The starting design was a nanobody of 112 residues, set against an HPt domain-containing protein from Achromobacter kerstersii. The structures and binding effects described here, however plausible, were all computed and not measured.

Target sequence: MKEKDPLEAGTSPSRPTALALDQDQNMASPDVTALVLPPRPEDRERRHEQRVRMISDLTAADPARIRTLASAFVKANDVDKQQLRRLHDNGDRLALRQLAHRIKGAAQMMGDTQLVAHCTALGAACIDSKASPFTLTRCVHNMEDAMREFGESCERMAQEADGPPP

Starting nanobody: EVQLVESGGGLVQAGGSLRLSCVASGITISGDVVAWYRQPPGNERDWVATIGVRITKYADSVKGRFTVSRDNAKNTLYLQMNSLEPEDTATYYCWDVMNNIWGQGTLVTVSS

Predicted starting complex, target first:
């Protein structure tokens, strides 16, 4: 249940195309106080393979451990996505920063460099009193998209590692 | 009951070393993905390091100074902290990621 007006950041435009992100990322460092551009859609499977490799290394490729870890991340990710939306709707920048830091840790553990970058950008936007409402809203939307992709990868891993039910 | 208990925190001079322990009871943490986090005073809880079955990962800020290890016979995770800096002052927590269980924390204070 929301305690404040649902939308405090105003209407935000769609984020830039993935093609622009590809070229700019290769030529320059990302601006941590501006938006990290969305990842290229054509690289989605490569990012998934990187997540699979990390979970396999952490679990020694044991299917039961993969299923348990990936399922744990799915559950946490679902809760965190809902909380991200609520905190943004309430305009609670401190709690948004705190949430971004927690999610960044999980992303670092998984080697998900795109999600790490989005968490960092949102955290920076939350503490910058001069960041526009447009910038904050774009950071939240980009983070939601990155979290959705991360969650989809974890669901795939849990499904692919799924053995007979206990 | 399942719990994780950290210990080994204390006051140490900059440049010094400490070894933290995280003892698990009620579960065996062998083969679990377990992490160390820290919360500096007045700040958010930051990821420090993770140990899995085949790899260990470290945050850039501690790489080369901190080492995670595990003693399965004692059901214990360790964090060896060398070359400590005042910025390492924090409450340190262990987290069993697989079971979503956090310890209560142990305070490390690094004085200049």
């Amino acid at each position: 249940m929301k305690e404040k007006d649902p939308l405090e950041a105003g209407t935000s435009p769609s984020r830039p195309t993935a093609l622009a992100l590809d070229q700019d990322q290769n030529m320059a460092s990302p601006d941590v106080t501006a938006l990290v551009l969305p990842p290229r859609p054509e690289d989605r499977e490569r990012r998934h393979e990187q997540r699979v490799r990390m979970i396999s290394d952490l679990t020694a490729a044991d299917p039961a451990r993969i299923r348990t870890l990936a399922s744990a991340f799915v559950k946490a990710n679902d809760v965190d996505k809902q909380q991200l939306r609520r905190l943004h709707d309430n305009g609670d920048r401190l709690a948004l920063r705190q949430l971004a830091h927690r999610i960044k840790g999980a992303a670092q553990m998984m080697g998900d460099t795109q999600l790490v970058a989005h968490c960092t950008a949102l955290g920076a936007a939350c503490i910058d009193s001069k960041a526009s409402p447009f910038t904050l809203t774009r950071c939240v939307h980009n983070m939601e998209d990155a979290m959705r992709e991360f969650g989809e990868s974890c669901e795939r891993m849990a499904q692919e590692a799924d053995g007979p039910p206990p | 009951e399942v719990q994780l208990v950290e210990s080994g925190g204390g006051l140490v001079q900059a440049g010094g070393s400490l070894r933290l322990s995280c003892v698990a009871s009620g579960i065996t943490i062998s083969g679990d993905v377990v992490a160390w986090y820290r919360q500096p005073p007045g700040n958010e809880r930051d990821w420090v390091a993770t140990i899995g079955v085949r790899i260990t990962k470290y945050a850039d800020s501690v790489k080369g100074r901190f080492t995670v290890s595990r003693d399965n016979a004692k059901n214990t995770l360790y964090l060896q902290m060398n070359s400590l800096e005042p910025e390492d002052t924090a409450t340190y927590y262990c987290w069993d990621v697989m079971n979503n269980i956090w310890g209560q924390g142990t305070l490390v204070t690094v004085s200049s």

Residues are numbered sequentially along each chain, not by an antibody scheme.

The binder lay across a largely helical surface. Its CDR2 residues Val53, Arg54, Ile55 and Lys57 covered the target's Met54 to Ala60, while in CDR1 Val33 touched the target's Leu58 and Gly31 made a backbone hydrogen bond to its Arg65. The binder's Trp47, Thr50, Trp95 and Val97 gathered around the target's Met109, and Met98 of CDR3 rested against its Arg65, Thr68 and Leu69. The framework residues Glu44 and Asp46 met the target near His101.

## Step 1: binder positions 29 and 30

The variant with leucine in place of Ile29 and lysine in place of Ser30 was predicted to bind better, and became the best design so far. Neither CDR1 position had held a steady contact, and afterwards Lys30 only grazed the target's Arg65. The binder settled differently, but the contacts did not explain the gain or show which edit supplied it.

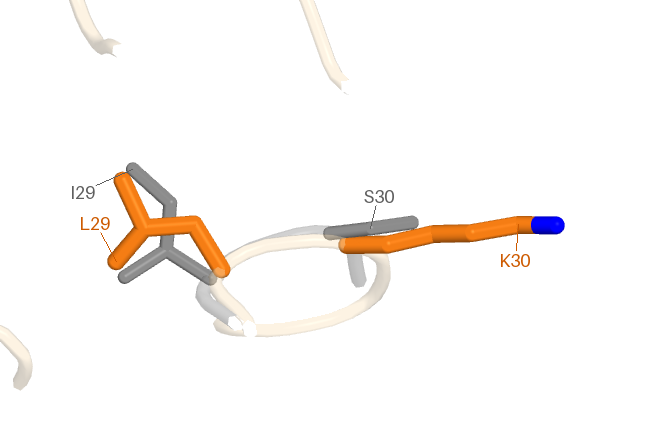
Leucine in place of Ile29 and lysine in place of Ser30, with old side chains gray and new ones orange; target residues, blue in other close-ups, are too distant to be drawn. Each close-up shows one of several predicted models, with close polar atoms joined by dashes; a bond that most other predictions lack is treated as absent in the text.

## Step 2: binder position 50

With aspartate in place of Thr50, predicted recognition of the target was far poorer than in the best design so far. This CDR2 threonine had lain against the target's Met109, and the variant could not be placed reliably. A charge probably suited this nonpolar neighborhood badly, since burying a carboxylate strips it of water.

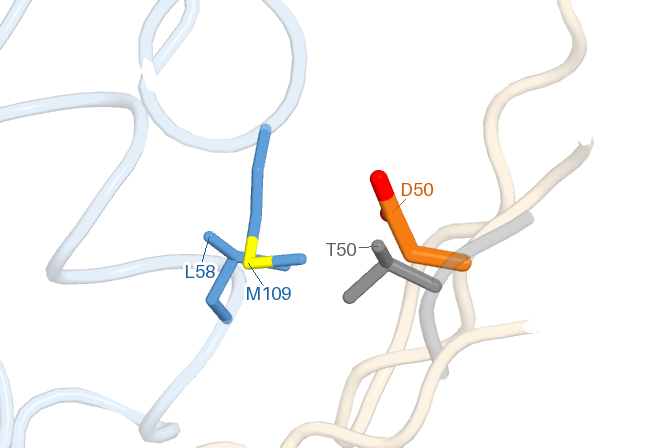
Aspartate in place of Thr50, with the target's Leu58 and Met109.

## Step 3: binder position 52

Serine in place of Gly52 brought a large predicted loss of binding. Glycine had only brushed the target's Leu58, whereas serine pressed against it and hydrogen-bonded to its backbone. The binder moved, and its Arg54 gained a salt bridge to the target's Asp57, but its Val53 lost a backbone hydrogen bond to Leu58 and contact with Leu58 and Thr59. Even a small side chain seemed to disturb the seating of CDR2.

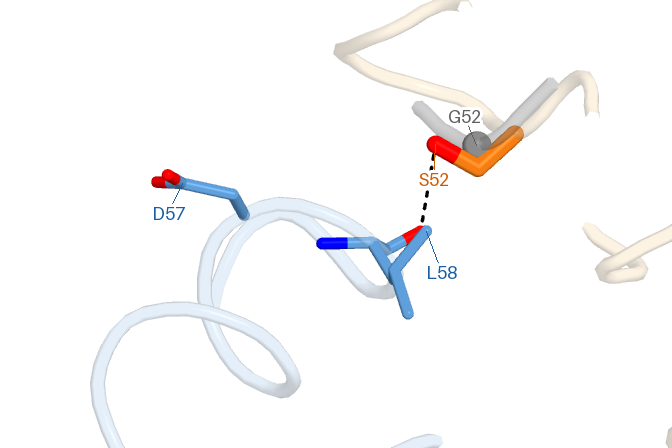
Serine in place of Gly52, with the target's Asp57 and Leu58.

## Step 4: binder position 52

Tyrosine in place of Gly52 was expected to weaken the complex greatly. No dependable binding arrangement emerged. As with serine, the likely reason was that CDR2 needed glycine's small size or backbone freedom beside the target's Leu58.

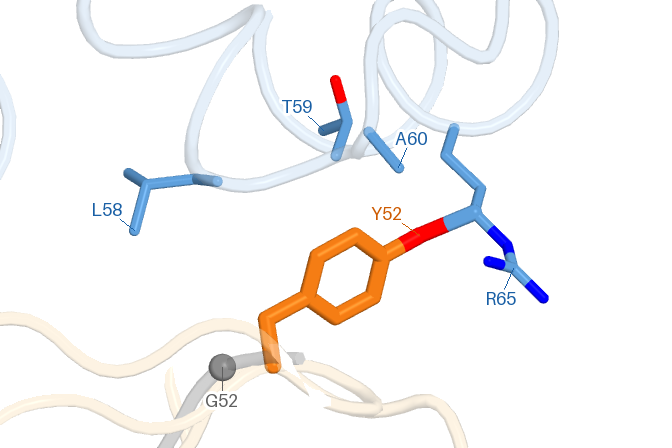
Tyrosine in place of Gly52, with the target's Leu58, Thr59, Ala60 and Arg65.

## Step 5: binder positions 31 and 54

Glutamate in place of Gly31 and lysine in place of Arg54 together gave a looser predicted binder than the best design so far. Glu31 kept the backbone hydrogen bond to the target's Arg65 and added a salt bridge. Arg54 had lain against the target's Asp57 and Ala60, bonding backbone to backbone with Asp57, but in the repositioned binder Lys54 scarcely reached either. That loss may have outweighed the salt bridge, although the edits were not tested separately.

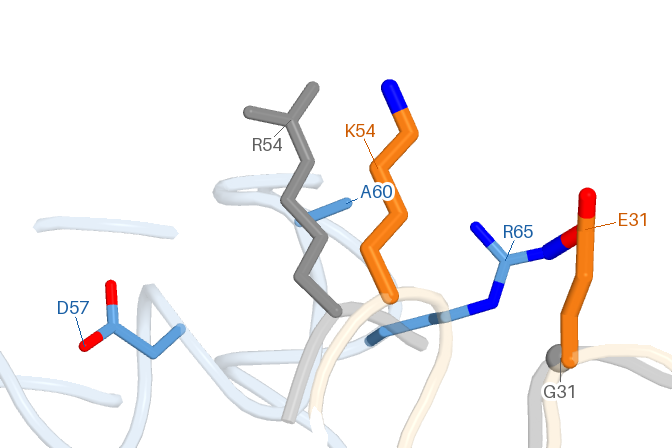
Glutamate in place of Gly31 and lysine in place of Arg54, with the target's Asp57, Ala60 and Arg65.

## Step 6: binder position 53

The variant with threonine in place of Val53 was predicted to bind worse. Threonine resembles valine in shape but exchanges a methyl for a hydroxyl. It kept the backbone pairing with the target's Leu58 and added a hydrogen bond to that backbone, yet no longer packed against the leucine. The binder shifted, and its Arg54 lost the backbone bond to the target's Asp57. Nonpolar contact appeared to be worth more here than extra polarity.

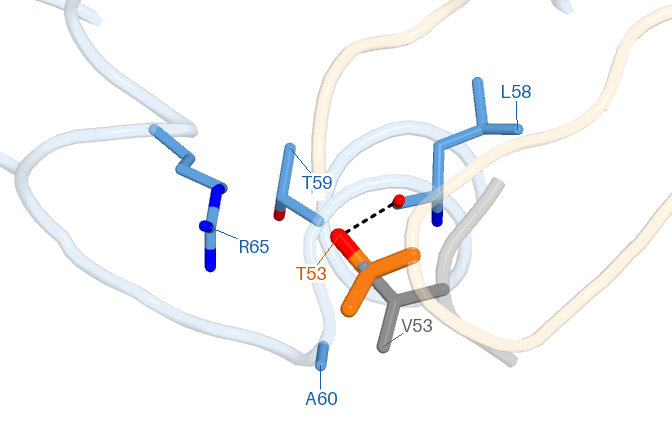
Threonine in place of Val53, with the target's Leu58, Thr59, Ala60 and Arg65.

## Step 7: binder position 97

With glutamine in place of Val97, computed recognition was poorer than in the best design so far. In that design, this CDR3 valine lay against the target's Met109. Glutamine reached Leu69 as well, but a polar amide was probably a poor match for these hydrophobic side chains.

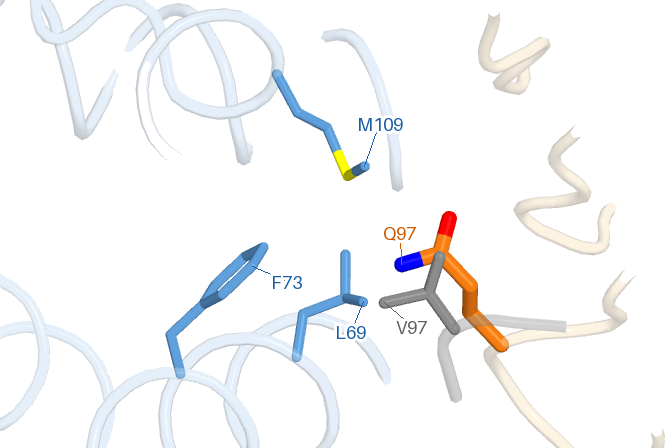
Glutamine in place of Val97, with the target's Leu69, Phe73 and Met109.

## Step 8: binder position 55

Leucine in place of Ile55 produced essentially no change in predicted binding, and was not kept. As the binder resettled, leucine retained this CDR2 position's contacts with the target's Asp57 and Leu58 and also touched Met54. Either hydrophobic isomer apparently served.

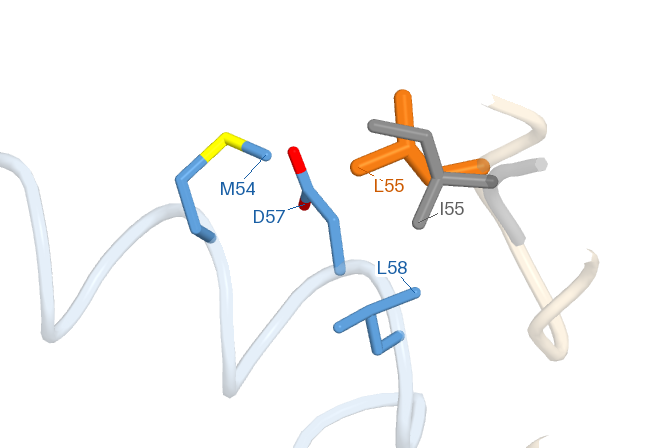
Leucine in place of Ile55, with the target's Met54, Asp57 and Leu58.

## Step 9: binder positions 52 and 98

Isoleucine in place of Gly52, with alanine in place of Met98, was expected to weaken the complex severely. Ile52 rested on the target's Leu58, but the binder's Val33 and Val53 came away from it, breaking Val53's backbone bond. Ala98 gave up methionine's contacts with the target's Arg65, Thr68 and Leu69 and just skimmed Ala72. The displaced binder found new contacts with the target's Leu69, Phe73 and Arg102, which evidently did not compensate. The damage resembled that from Ser52, though either edit could have contributed.

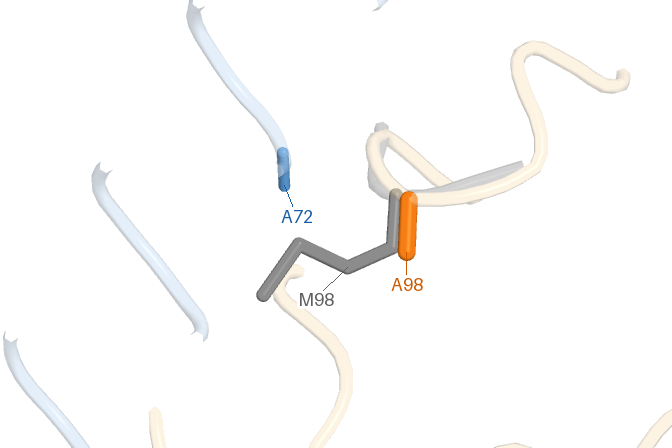
Alanine in place of Met98, with the target's Ala72 and the old binder laid onto the new pose.

## Step 10: binder position 98

Histidine in place of Met98 gave a looser predicted binder than the best design so far. Histidine kept contact with the target's Arg65 but not Thr68 or Leu69, and as the binder moved, its Glu44 left the target's His101. Methionine's long, flexible, nonpolar chain probably followed this helix better than a polar ring could.

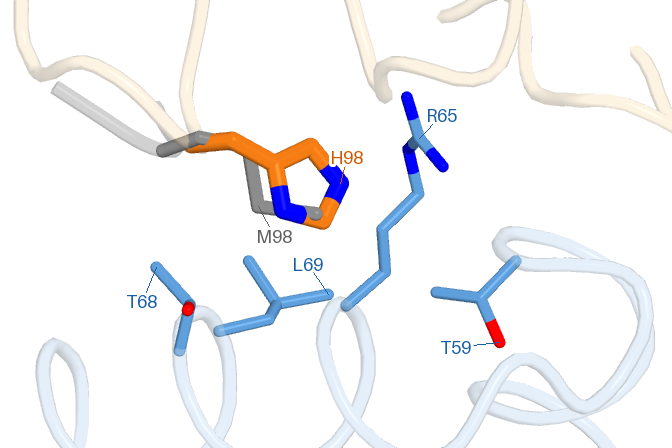
Histidine in place of Met98, with the target's Thr59, Arg65, Thr68 and Leu69.

## Step 11: binder positions 33 and 52

The variant with isoleucine in place of Val33 and lysine in place of Gly52 was predicted to bind far worse. Both original residues had adjoined the target's Leu58, and the variant's placement was too uncertain to read contacts from. Earlier results made Lys52 the likelier cause, leaving the effect of Ile33 unknown.

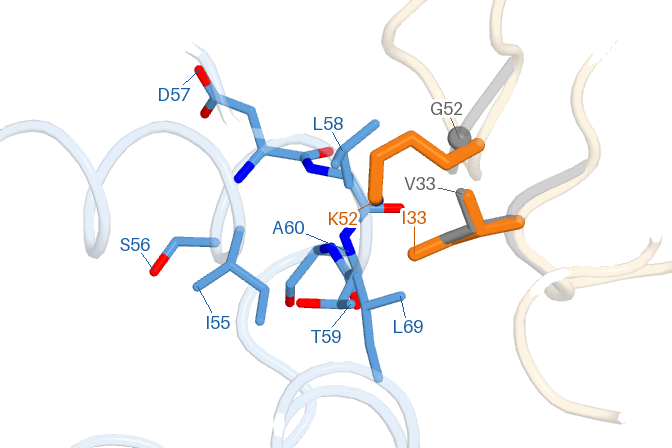
Isoleucine in place of Val33 and lysine in place of Gly52, laid onto the earlier design's pose, with the target's Ile55 to Ala60 and Leu69.

## Step 12: binder positions 31 and 97

With tyrosine in place of Gly31 and serine in place of Val97, predicted recognition was far poorer than in the best design so far. Tyr31 preserved the backbone bond to the target's Arg65 and also leaned against that residue. Ser97 lost the target's Met109 and made only glancing contact with Leu69. Like the glutamine result, this suggested a need for a nonpolar residue at 97, although Tyr31 may have shared the cost.

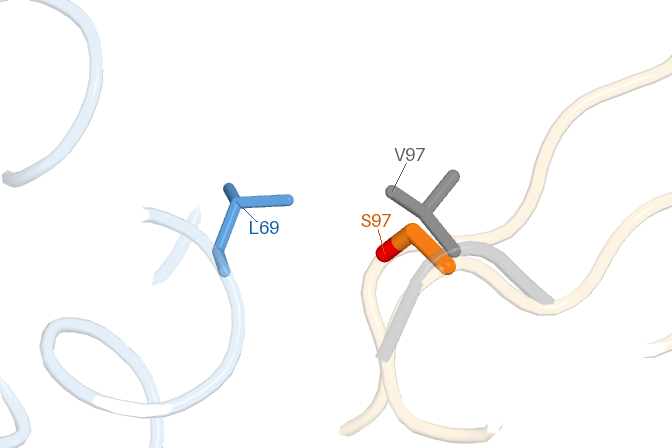
Serine in place of Val97, with the target's Leu69 and the old binder laid onto the new pose.

## Step 13: binder position 57

Arginine in place of Lys57 brought an improvement in predicted binding, and this variant became the best design so far. Arginine kept lysine's contact with the target's Met54 and added hydrogen bonds from CDR2 to the backbone of Gln108 and Met109. These target residues lie at the end of a helix, where free carbonyl groups could plausibly suit arginine's broad, positively charged tip.

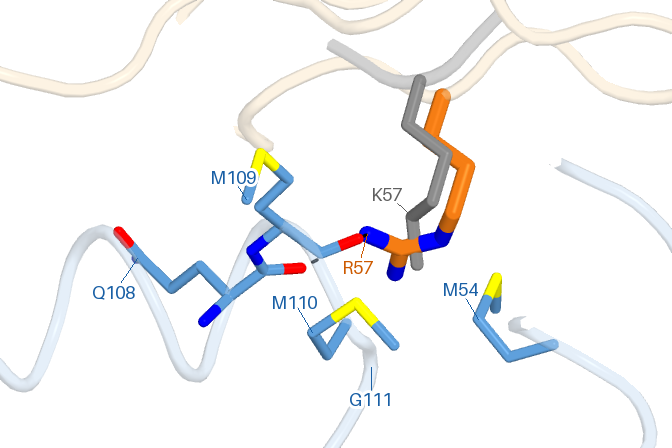
Arginine in place of Lys57, with the target's Met54, Gln108, Met109, Met110 and Gly111.

## Step 14: binder positions 50 and 55

Glutamate in place of Thr50, with leucine in place of Ile55, was expected to weaken the complex greatly. Glu50 reached the target's Leu58 as well as Met109, while Leu55 lacked the contact that Ile55 now had with Met54. The binder's Tyr37 gained contact with Met109, but its Val53 lost contact with Leu58. Since Leu55 alone had been neutral and Asp50 very costly, an acid among nonpolar residues was the probable cause.

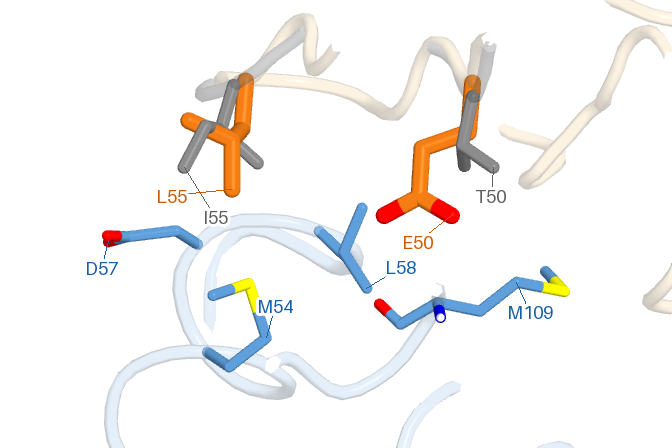
Glutamate in place of Thr50 and leucine in place of Ile55, with the target's Met54, Asp57, Leu58 and Met109.

## Step 15: binder positions 55 and 57

Leucine in place of Ile55 and tyrosine in place of Arg57 gave a looser predicted binder than the best design so far. The binder shifted, though Leu55 kept isoleucine's partners. Tyr57 touched the target's Met54 and Met109 and hydrogen-bonded to the backbone of Met109 and Met110, losing the bond to Gln108. Given leucine's earlier neutrality, this suggested that arginine's charge or geometry mattered beyond hydrogen bonding alone.

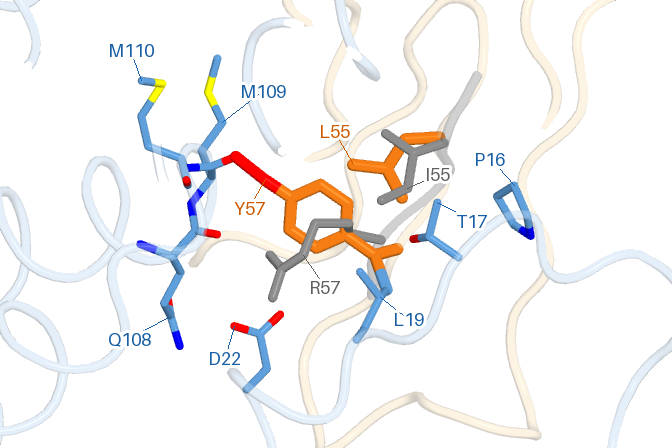
Leucine in place of Ile55 and tyrosine in place of Arg57, with the old binder laid onto the new pose and the target's Pro16, Thr17, Leu19, Asp22, Gln108, Met109 and Met110.

## Step 16: binder position 32

The variant with asparagine in place of Asp32 showed no clear gain or loss in predicted binding, and was not kept. This CDR1 aspartate had only brushed the target's Arg65, and after the binder resettled, asparagine had no lasting contact. The charge apparently contributed little.

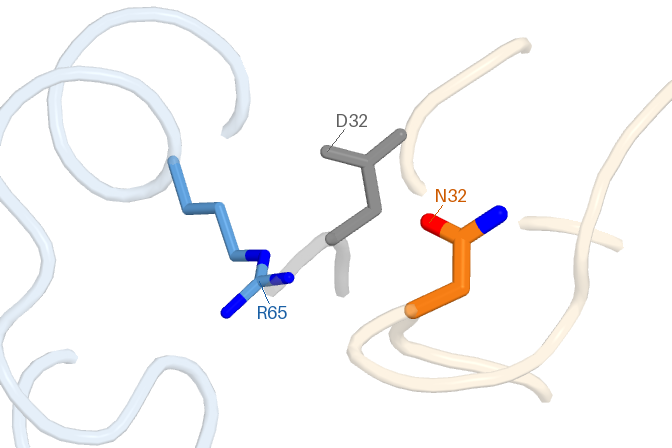
Asparagine in place of Asp32, with the target's Arg65.

## Step 17: binder positions 33 and 57

With leucine in place of Val33 and lysine in place of Arg57, computed recognition was far poorer than in the best design so far. Lys57 still touched the target's Met54 but lost the bonds to Gln108 and Met109, while Leu33 reached the target's Leu69 as well as Leu58. The binder moved, gaining contact with the target's Pro6 and a salt bridge from its own Asp32 to Arg65. However, its Val53 lost contact with the target's Leu58 and Thr59, and its Arg54 lost the backbone bond to Asp57. Restoring lysine undid an earlier gain, and the larger leucine may also have unseated CDR2.

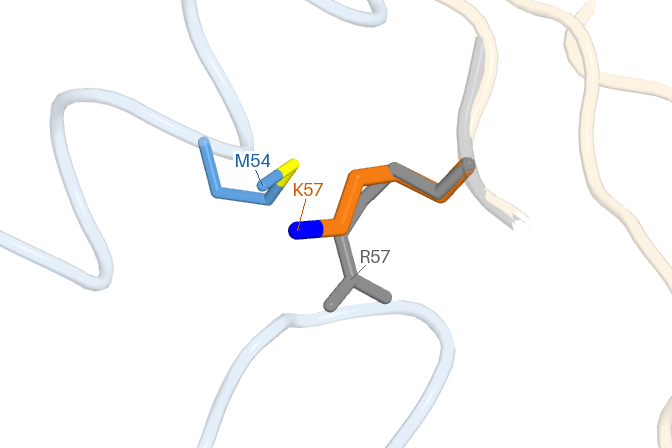
Lysine in place of Arg57, with the target's Met54 and the old binder laid onto the new pose.

## The final design and what the target favored

The best design overall came from step 13 and carried Leu29, Lys30 and Arg57. It was predicted to bind far better than the starting design, with a confidently modelled interface.

Final sequence: EVQLVESGGGLVQAGGSLRLSCVASGITLKGDVVAWYRQPPGNERDWVATIGVRITRYADSVKGRFTVSRDNAKNTLYLQMNSLEPEDTATYYCWDVMNNIWGQGTLVTVSS

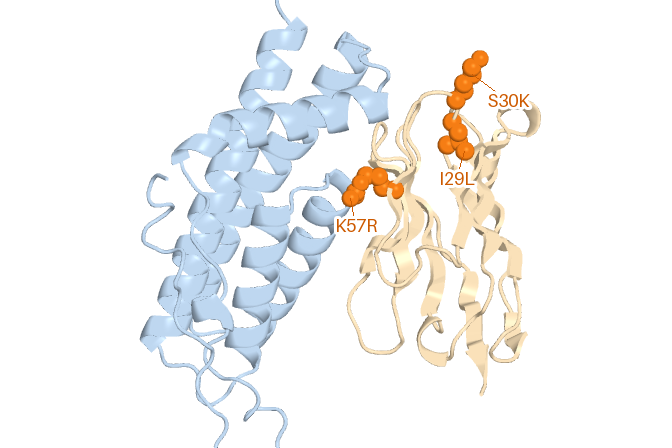
The final complex, with the target pale blue, the binder pale orange and side chains that differ from the start as orange spheres.

The predictions favored a binder whose CDR2 lay closely along the target's Asp57 to Ala60. That meant no side chain at binder position 52, nonpolar valine at 53, and isoleucine or leucine at 55, with Arg54 keeping its backbone pairing. Arginine was preferred at 57, where it reached the backbone of the target's Gln108 and Met109.

Beside the target's Met109, the predictions favored uncharged threonine at binder position 50 and nonpolar valine at 97, while methionine at 98 spanned the target's Arg65, Thr68 and Leu69. The binder's Trp47 and Trp95 also met Met109, and its Glu44 and Asp46 met His101, but these four were never varied. Leu29 and Lys30 helped as a pair for unclear reasons, and Gly31 and Val33 were replaced only alongside other edits, so their requirements remained uncertain.

The predictions argued against any side chain at 52, acids at 50, polar replacements at 53, 97 and 98, and new contacts gained at the expense of CDR2's fit against the target's Leu58.